The target is a DUF2218 domain-containing protein from Alphaproteobacteria.

Target sequence: MSANTARTDVKTAHASRYLQQLCKHWSHKAKAEFTPQAGRVVFETWQVEMMAANDTLSVSVTVQNPDEAPRLQQVVAEHLQRFATQETLGFDWRS

Starting nanobody, numbered sequentially along the chain: QVQLVESGGGLVQPGRSLRLSCAASGYDISNQQLAWYRQAPGKQRELVASIFSSGSTVYADSVKGRFTISRDNGKNTVYLQMNSLKPEDTAVYYCNVVPPNYWGQGTQVTVSS

Here is the predicted structure of the unmutated complex.
């Protein structure tokens, strides 16, 4: 597992919905397992872990290659925003 | 083959503390997301605390500031330190590995005068 991990806490009343949508969306490309509260999507070189609680979607992205971190964080943010058709999500990635 | 065994529950008075342990066997928790859930009689199972593989944590609002989740990868164990216990914390507490979705059998915590 890469030591390069970043986290964002996304305020939304629909955290569980977006978590499940993302895991389902990527289930054809990666190993995805989830419940309404927690999810993990594992790719060959990176992974996404999520927790839905307290009107917040907590997202942790771990990458093998740190040079890829900004791009892969953006991929996650863009997919979540695509599911959030009725609101604009805020992303503040912290390492 | 995979087992999660919770321990440390009991009957305690309000304001007291308990420490729950969840020992894993047949499975290495070192790079896994771990969680504690609880279920009170007649209620749905709810998240209490979670710890990501990175070590960062998430808490339910009802337990923030009172409960602390931690992990000891060398002992293959996850903990829940529960301080300032309230009657509302009475429940069966379960540990969980997600993913894969493994559950323990639960430990009872009862907070009563």
């Amino acid at each position: 597992m890469s030591a390069n991990t970043a986290r964002t806490d996304v305020k939304t009343a629909h955290a569980s919905r977006y978590l499940q949508q993302l895991c389902k969306h990527w289930s054809h490309k990666a190993k995805a397992e989830f419940t309404p509260q927690a999810g993990r999507v594992v790719f060959e070189t990176w992974q996404v872990e999520m927790m839905a609680a307290n009107d917040t979607l907590s997202v942790s992205v771990t990458v093998q290659n740190p040079d890829e971190a900004p791009r892969l964080q953006q991929v996650v943010a863009e997919h979540l925003q695509r599911f959030a058709t009725q609101e604009t999500l805020g992303f503040d990635w912290r390492s | 083959q995979v087992q999660l065994v919770e321990s440390g529950g009991g009957l305690v008075q309000p304001g007291r503390s308990l420490r729950l342990s969840c020992a894993a066997s047949g499975y290495d928790i070192s790079n896994q997301q771990l969680a504690w859930y609880r279920q009170a009689p007649g209620k749905q199972r709810e998240l209490v605390a979670s710890i990501f593989s990175s070590g960062s944590t998430v808490y339910a609002d009802s337990v923030k500031g009172r409960f602390t989740i931690s992990r000891d990868n060398g002992k293959n164990t996850v903990y829940l330190q529960m301080n300032s216990l309230k009657p509302e914390d009475t429940a069966v507490y379960y540990c969980n590995v997600v993913p894969p979705n493994y559950w323990g059998q639960g430990t009872q915590v009862t907070v009563s005068s």

All structures and binding effects described here are computed predictions rather than measurements.

The first mutant is Q33→P + F52→Y + S56→A + V58→L. In the binder's CDR1, Q33 grazes the target around G39 and E49. In CDR2, F52 lies against target R7, E49, M50, M51, S58 and S60, S56 hydrogen-bonds to target R7, and V58 rests on target M51. The mutant is a much poorer predicted binder than the start, which remains the working design. It has no reliable modelled pose, and no single change can be blamed.

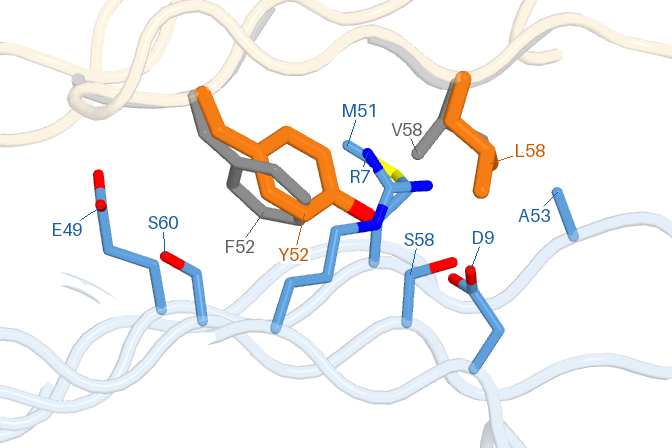
F52→Y and V58→L overlaid on the earlier pose near target R7, E49 and M51, with old side chains gray, new ones orange and target residues blue. Dashes in these pictures mark polar contacts in a single prediction; the text goes by what most predictions agree on, which may be fewer bonds.

F52→W alone enlarges the ring that lies across the target strands carrying M51 and S60. This is a far poorer predicted binder. Tryptophan keeps most of the contacts but loses target R7, as does binder S56, while binder N101 gains target T35. The bulkier ring probably disturbs how CDR2 sits.

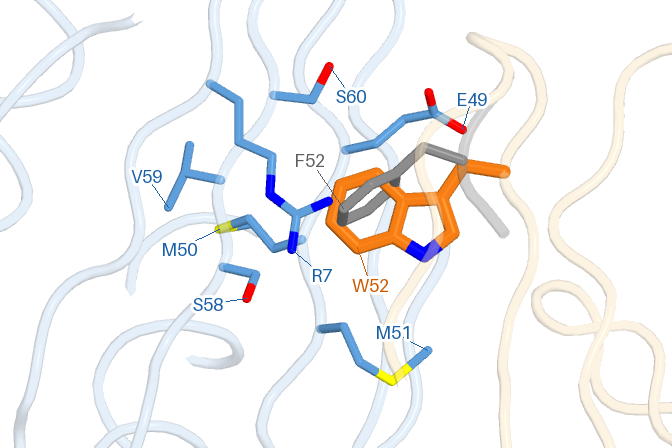
F52→W among target R7, E49, M51 and S60.

Q32→E puts a negative charge on a CDR1 residue that hydrogen-bonds to target R40. The result is a much poorer predicted binder. Glutamate forms a salt bridge with R40, so the contacts do not explain the loss. In general, an exposed ion pair may not repay the cost of stripping water from its charges.

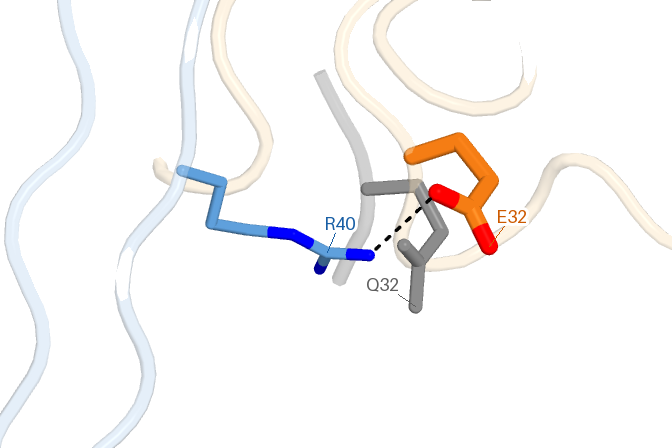
Q32→E beside target R40.

In N31→V + Q32→Y + S54→N + S56→N, both old CDR1 residues hydrogen-bond to target R40, N31 through backbone, while S54 rests on target T5 and S56 bonds to target R7. The mutant is a far poorer predicted binder. Both new asparagines hydrogen-bond to target S60, and binder N54 also to target T62, but the old bonds to R40 and R7 go. The trade appears unfavorable.

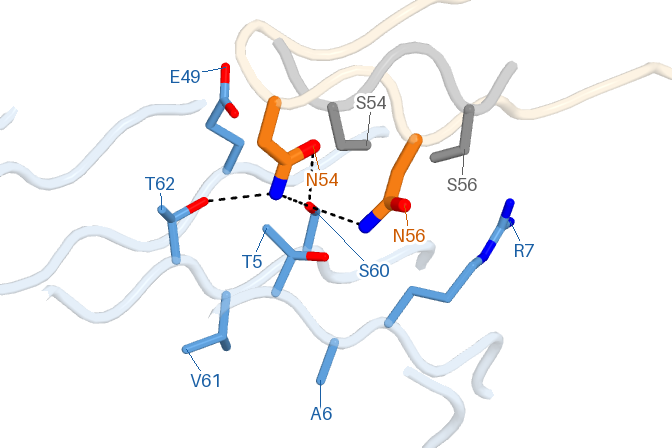
S54→N and S56→N near target T5, R7, S60 and T62.

Q33→R places a long, charged side chain where glutamine only brushes target A38, G39, E49, M50 and M51. It gives a much poorer predicted binder, with no dependable pose. Although target E49 offers an opposite charge, arginine may be too large for this partly nonpolar patch.

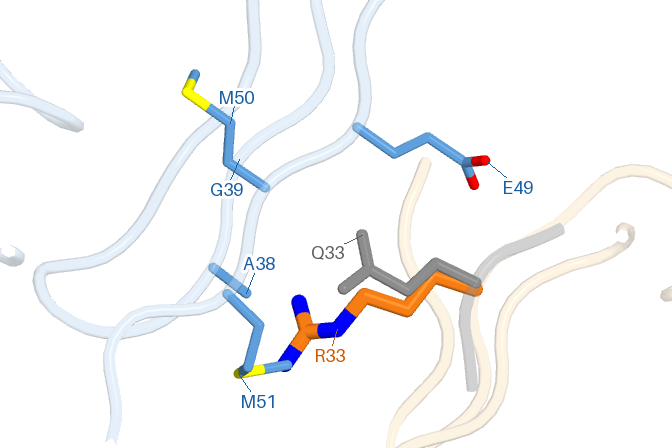
Q33→R overlaid on the earlier pose near target A38, E49 and M51.

Q33→I replaces the same loosely touching glutamine with a branched hydrocarbon. This mutant is a better predicted binder and becomes the working design. Isoleucine packs against target G39 and E49, probably filling space above the glycine without burying a polar group. Elsewhere, binder L47, S54 and V98 gain contacts with target A53, S60 and T35 respectively, while binder D61 loses a backbone hydrogen bond to target N54.

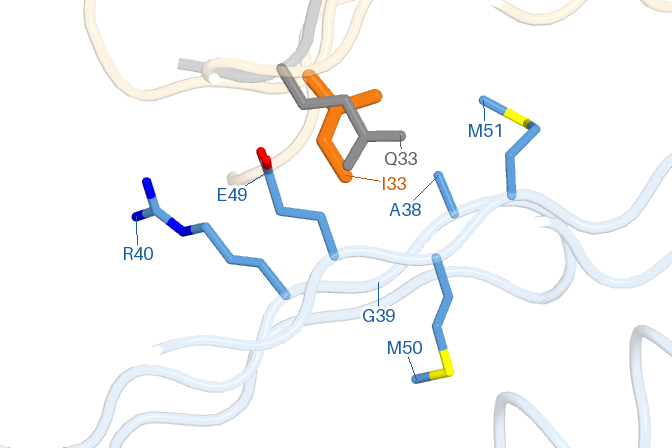
Q33→I with target A38, G39, E49 and M51.

D28→N removes a charge from a CDR1 residue with no lasting target contact. The mutant is about as good a predicted binder as the working design, and is not kept. Asparagine makes no steady contact either, which likely explains the indifference.

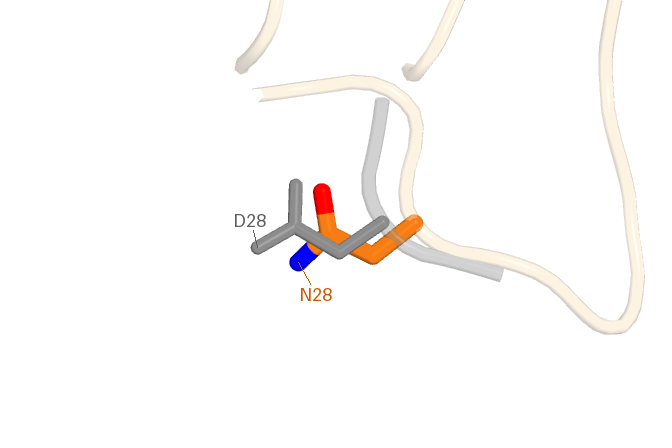
D28→N, with no target residue near enough to draw.

P100→K changes a CDR3 proline that has no consistent partner on the target. The outcome is a poorer predicted binder. Lysine forms a salt bridge with target E33 but approaches the positive target K31, and binder L47, V98 and P99 lose packing on target A53, T35 and R40. Repulsion and a shifted loop may outweigh the new ion pair.

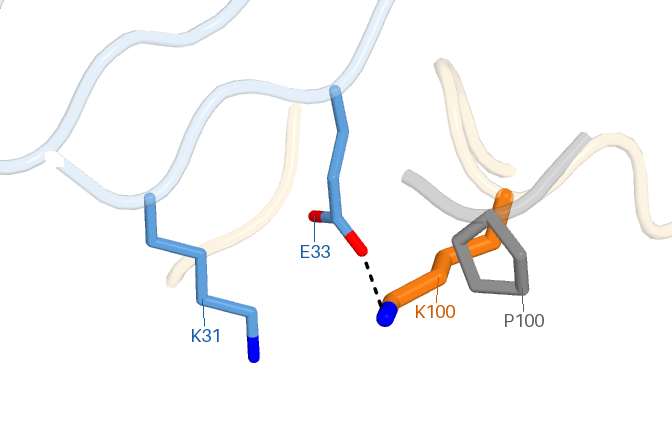
P100→K near target K31 and E33.

I33→V + S53→R + S54→N shortens the isoleucine lying on target G39 and E49 and replaces two CDR2 serines. S53 hydrogen-bonds to target Q47 and E49, and S54 contacts target T5 and S60. Together they make a far poorer predicted binder that cannot be placed reliably. Arginine may not fit where serine bonds at close range, though its effect is not isolated.

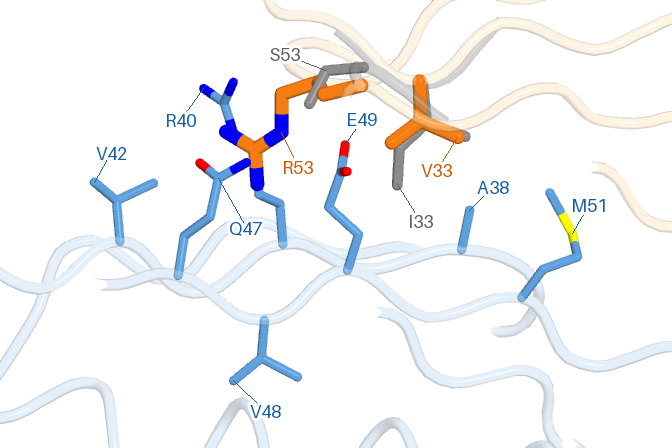
I33→V and S53→R overlaid on the earlier pose near target R40, Q47 and E49.

S54→A + S56→N + N101→G removes the serine hydroxyls bonded to target S60 and R7, along with a CDR3 side chain resting on target T35. This is a poorer predicted binder. Binder N56 packs against R7 and bonds to S60, and A54 still touches target T5, but G101 loses contact. Binder T57, V58 and Y59 also lose interactions, suggesting that the end of CDR2 loosens.

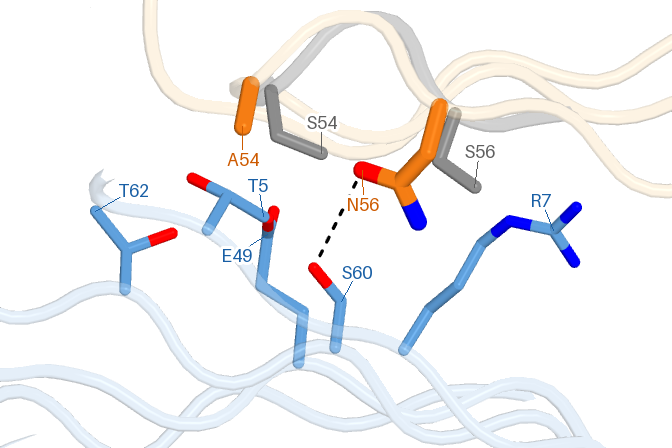
S54→A and S56→N near target T5, R7 and S60.

S50→Y + F52→R + S54→G alters CDR2 where S50 touches target M51, F52 covers M51 and its neighbors, and S54 meets target T5 and S60. A much poorer predicted binder results, without a trustworthy pose. Replacing a well-packed ring with a charge is a plausible cause, as is crowding by tyrosine.

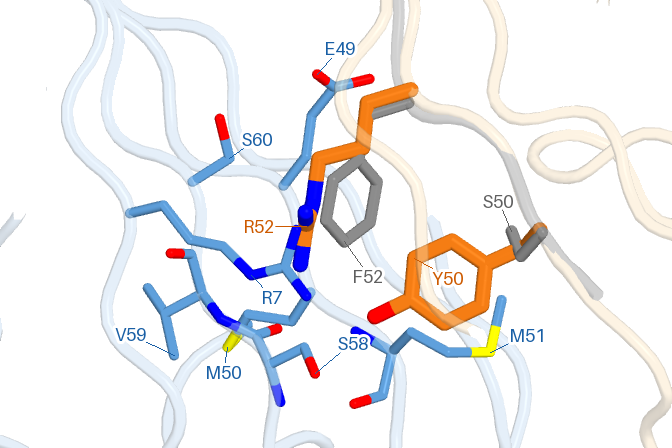
F52→R and S50→Y overlaid on the earlier pose near target E49, M51 and S60.

S53→R + S56→D + Y59→K changes three hydrogen-bonding residues: S53 bonds to target Q47 and E49, S56 to target R7, and Y59, through backbone, to target N54. The mutant is a far poorer predicted binder, and its pose is uncertain. Charges that look complementary to E49 and R7 may lack the geometry of the serine bonds they replace.

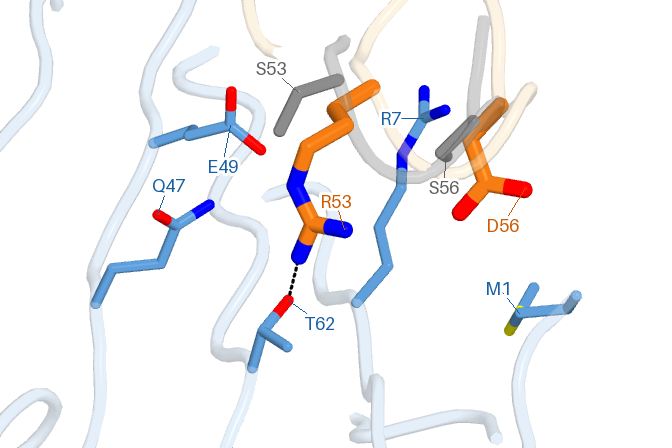
S53→R and S56→D near target R7, Q47 and E49.

S54→A + P99→L + P100→K trims the serine touching target T5 and S60 and replaces two CDR3 prolines, of which only P99 has steady contacts, with target E33 and R40. It is a better predicted binder, and all three changes enter the working design. Leucine spreads over target E33, F34, A38, G39 and R40, while lysine pairs with E33, now without approaching target K31. Since P100→K alone is unfavorable, leucine may both add packing and reposition the lysine, but alanine's share cannot be separated.

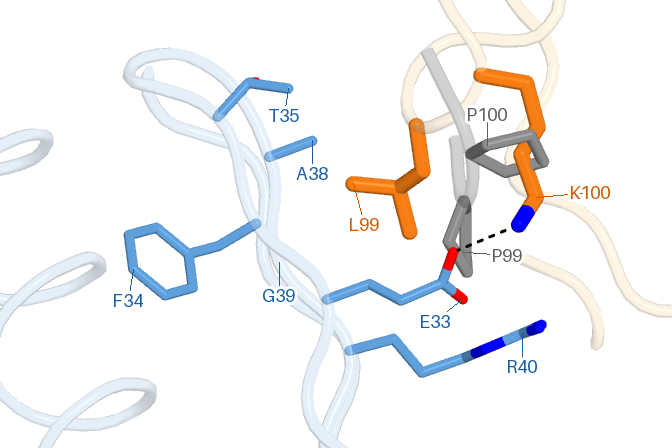
P99→L and P100→K with target E33, F34, A38 and R40.

F52→Y + S53→N + S56→G + L99→W spans two loops. F52 covers the target's M51 patch, S53 bonds to target Q47 and E49, S56 contacts target M1 and R7, and L99 lies on the surface around target F34 and A38. This much poorer predicted binder has no well-defined pose. Enlarging three contacting residues at once may overfill the interface.

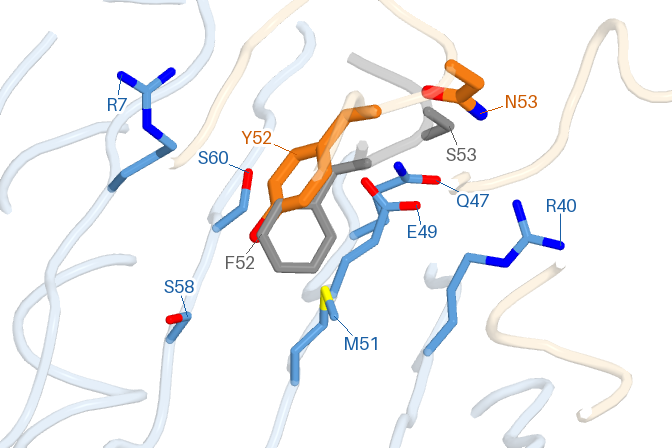
F52→Y and S53→N near target Q47, E49, M51 and S60.

In Q32→E + L34→V + S56→T + V98→P, Q32 by now only grazes target R40, L34 has no steady contact, S56 meets target M1 and R7, and V98 brushes target A38 and M51. The mutant is a better predicted binder and takes over as the working design. Threonine packs against target M1, R7 and S60 and hydrogen-bonds to S60, while proline settles onto A38 and M51. Binder A54 gains a backbone hydrogen bond to target E49, though binder Y59 loses its own to target N54. Closer packing is a likely reason, with no change isolated. Glutamate, costly alone earlier, here hardly reaches R40.

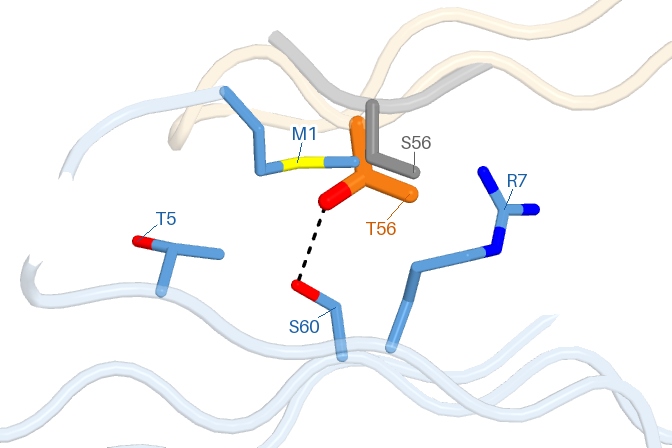
S56→T with target M1, T5, R7 and S60.

A54→H enlarges the CDR2 residue that has the new backbone bond to target E49. The mutant is a comparable predicted binder, so alanine stays. Histidine rests on target T62 instead of making that bond, which may be an even exchange.

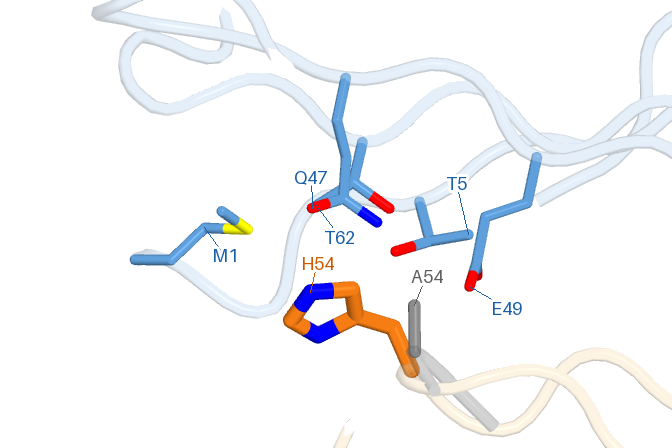
A54→H near target T5, E49 and T62.

N31→R + I33→P + S50→R + L99→F affects a backbone bond to target R40, packing on target E49, a light touch on target M51, and the leucine's patch around target F34, respectively. It yields a far poorer predicted binder. Binder R31 keeps the backbone bond and R50 bonds to target S58, but P33 makes only glancing contact and F99 misses F34. Binder L47 also leaves M51, so lost packing may outweigh the gains.

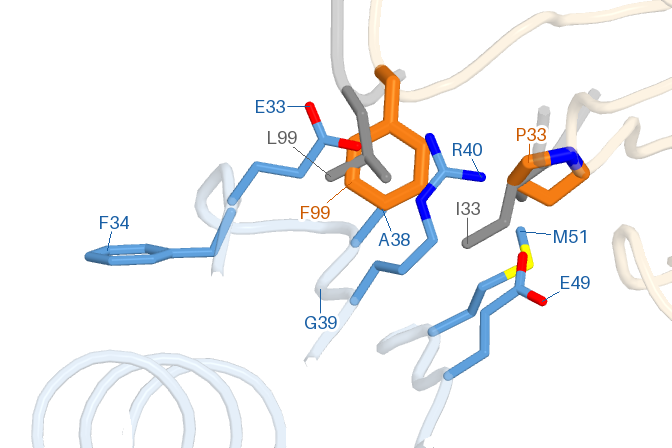
L99→F and I33→P near target E33, F34, R40 and E49.

N31→S + P98→V + L99→P + K100→D changes the residue backbone-bonded to target R40 and much of CDR3, where P98 and L99 pack around target A38 and K100 pairs with target E33. The mutant is a much poorer predicted binder. The backbone bond survives, but V98 loses target M51, P99 touches only E33, and aspartate brings a like charge close to that glutamate. Repulsion and reduced packing probably both contribute.

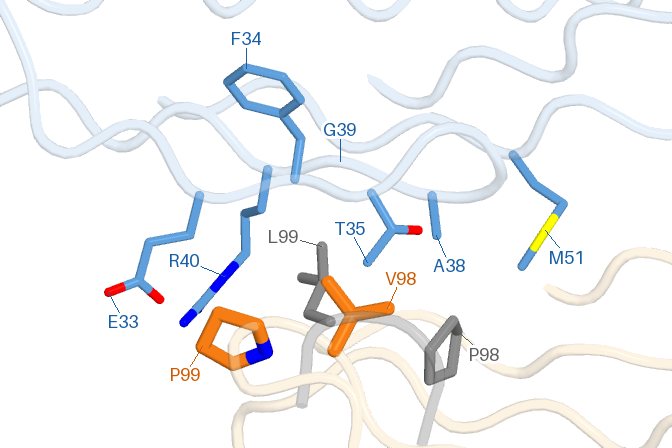
L99→P and P98→V near target E33, A38 and M51.

In N31→S + V58→Y + K100→P, N31 has its backbone bond to target R40, V58 rests on target S58, and K100 pairs with target E33. This is a poorer predicted binder. Tyrosine hydrogen-bonds to target N54 and binder E32 pairs with R40, but the backbone bond and the lysine's salt bridge disappear. Binder A54 and T56 also lose their hydrogen bonds, and the losses seem to dominate.

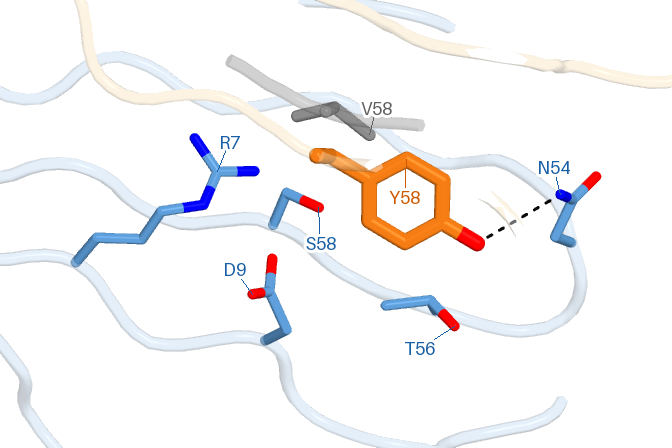
V58→Y near target R7, N54 and S58.

The best design overall carries Q32→E + Q33→I + L34→V + S54→A + S56→T + V98→P + P99→L + P100→K. It is a far better predicted binder than the start, with a confidently modelled interface.

Final sequence: QVQLVESGGGLVQPGRSLRLSCAASGYDISNEIVAWYRQAPGKQRELVASIFSAGTTVYADSVKGRFTISRDNGKNTVYLQMNSLKPEDTAVYYCNVPLKNYWGQGTQVTVSS

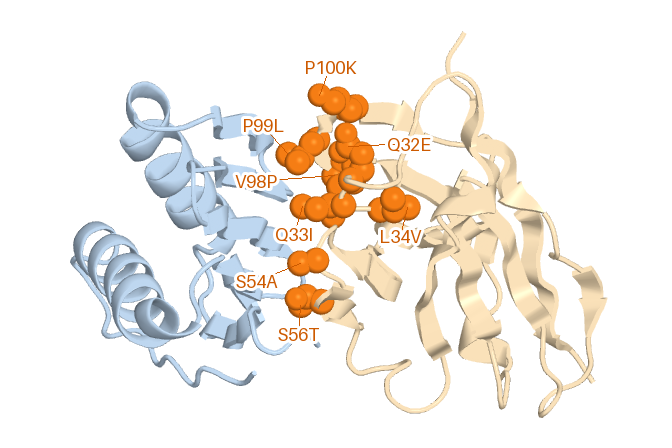
The whole final complex, with the target pale blue, the binder pale orange and side chains that differ from the start as orange spheres.

Against this target, the predictions favor close packing on the strands, supported by short polar side chains. In CDR2, that means phenylalanine at 52 over target M51, serine at 53 bonding to target Q47 and E49, and threonine at 56 beside target R7 and S60, while 54 accepts alanine or histidine. In CDR1, they favor a branched nonpolar residue at 33, where isoleucine is the only gain traced to a single change. In CDR3, they favor proline at 98 and leucine at 99 around target A38, with lysine at 100 facing target E33, each supported only in combination.

The predictions disfavor tryptophan at binder position 52 and arginine at 33. Mutants that otherwise replace binder F52 or S53, put proline at 33 or put an acid at 100 also fare badly, though always alongside other changes. A new salt bridge or hydrogen bond is not enough by itself: the predicted gains all come with added packing.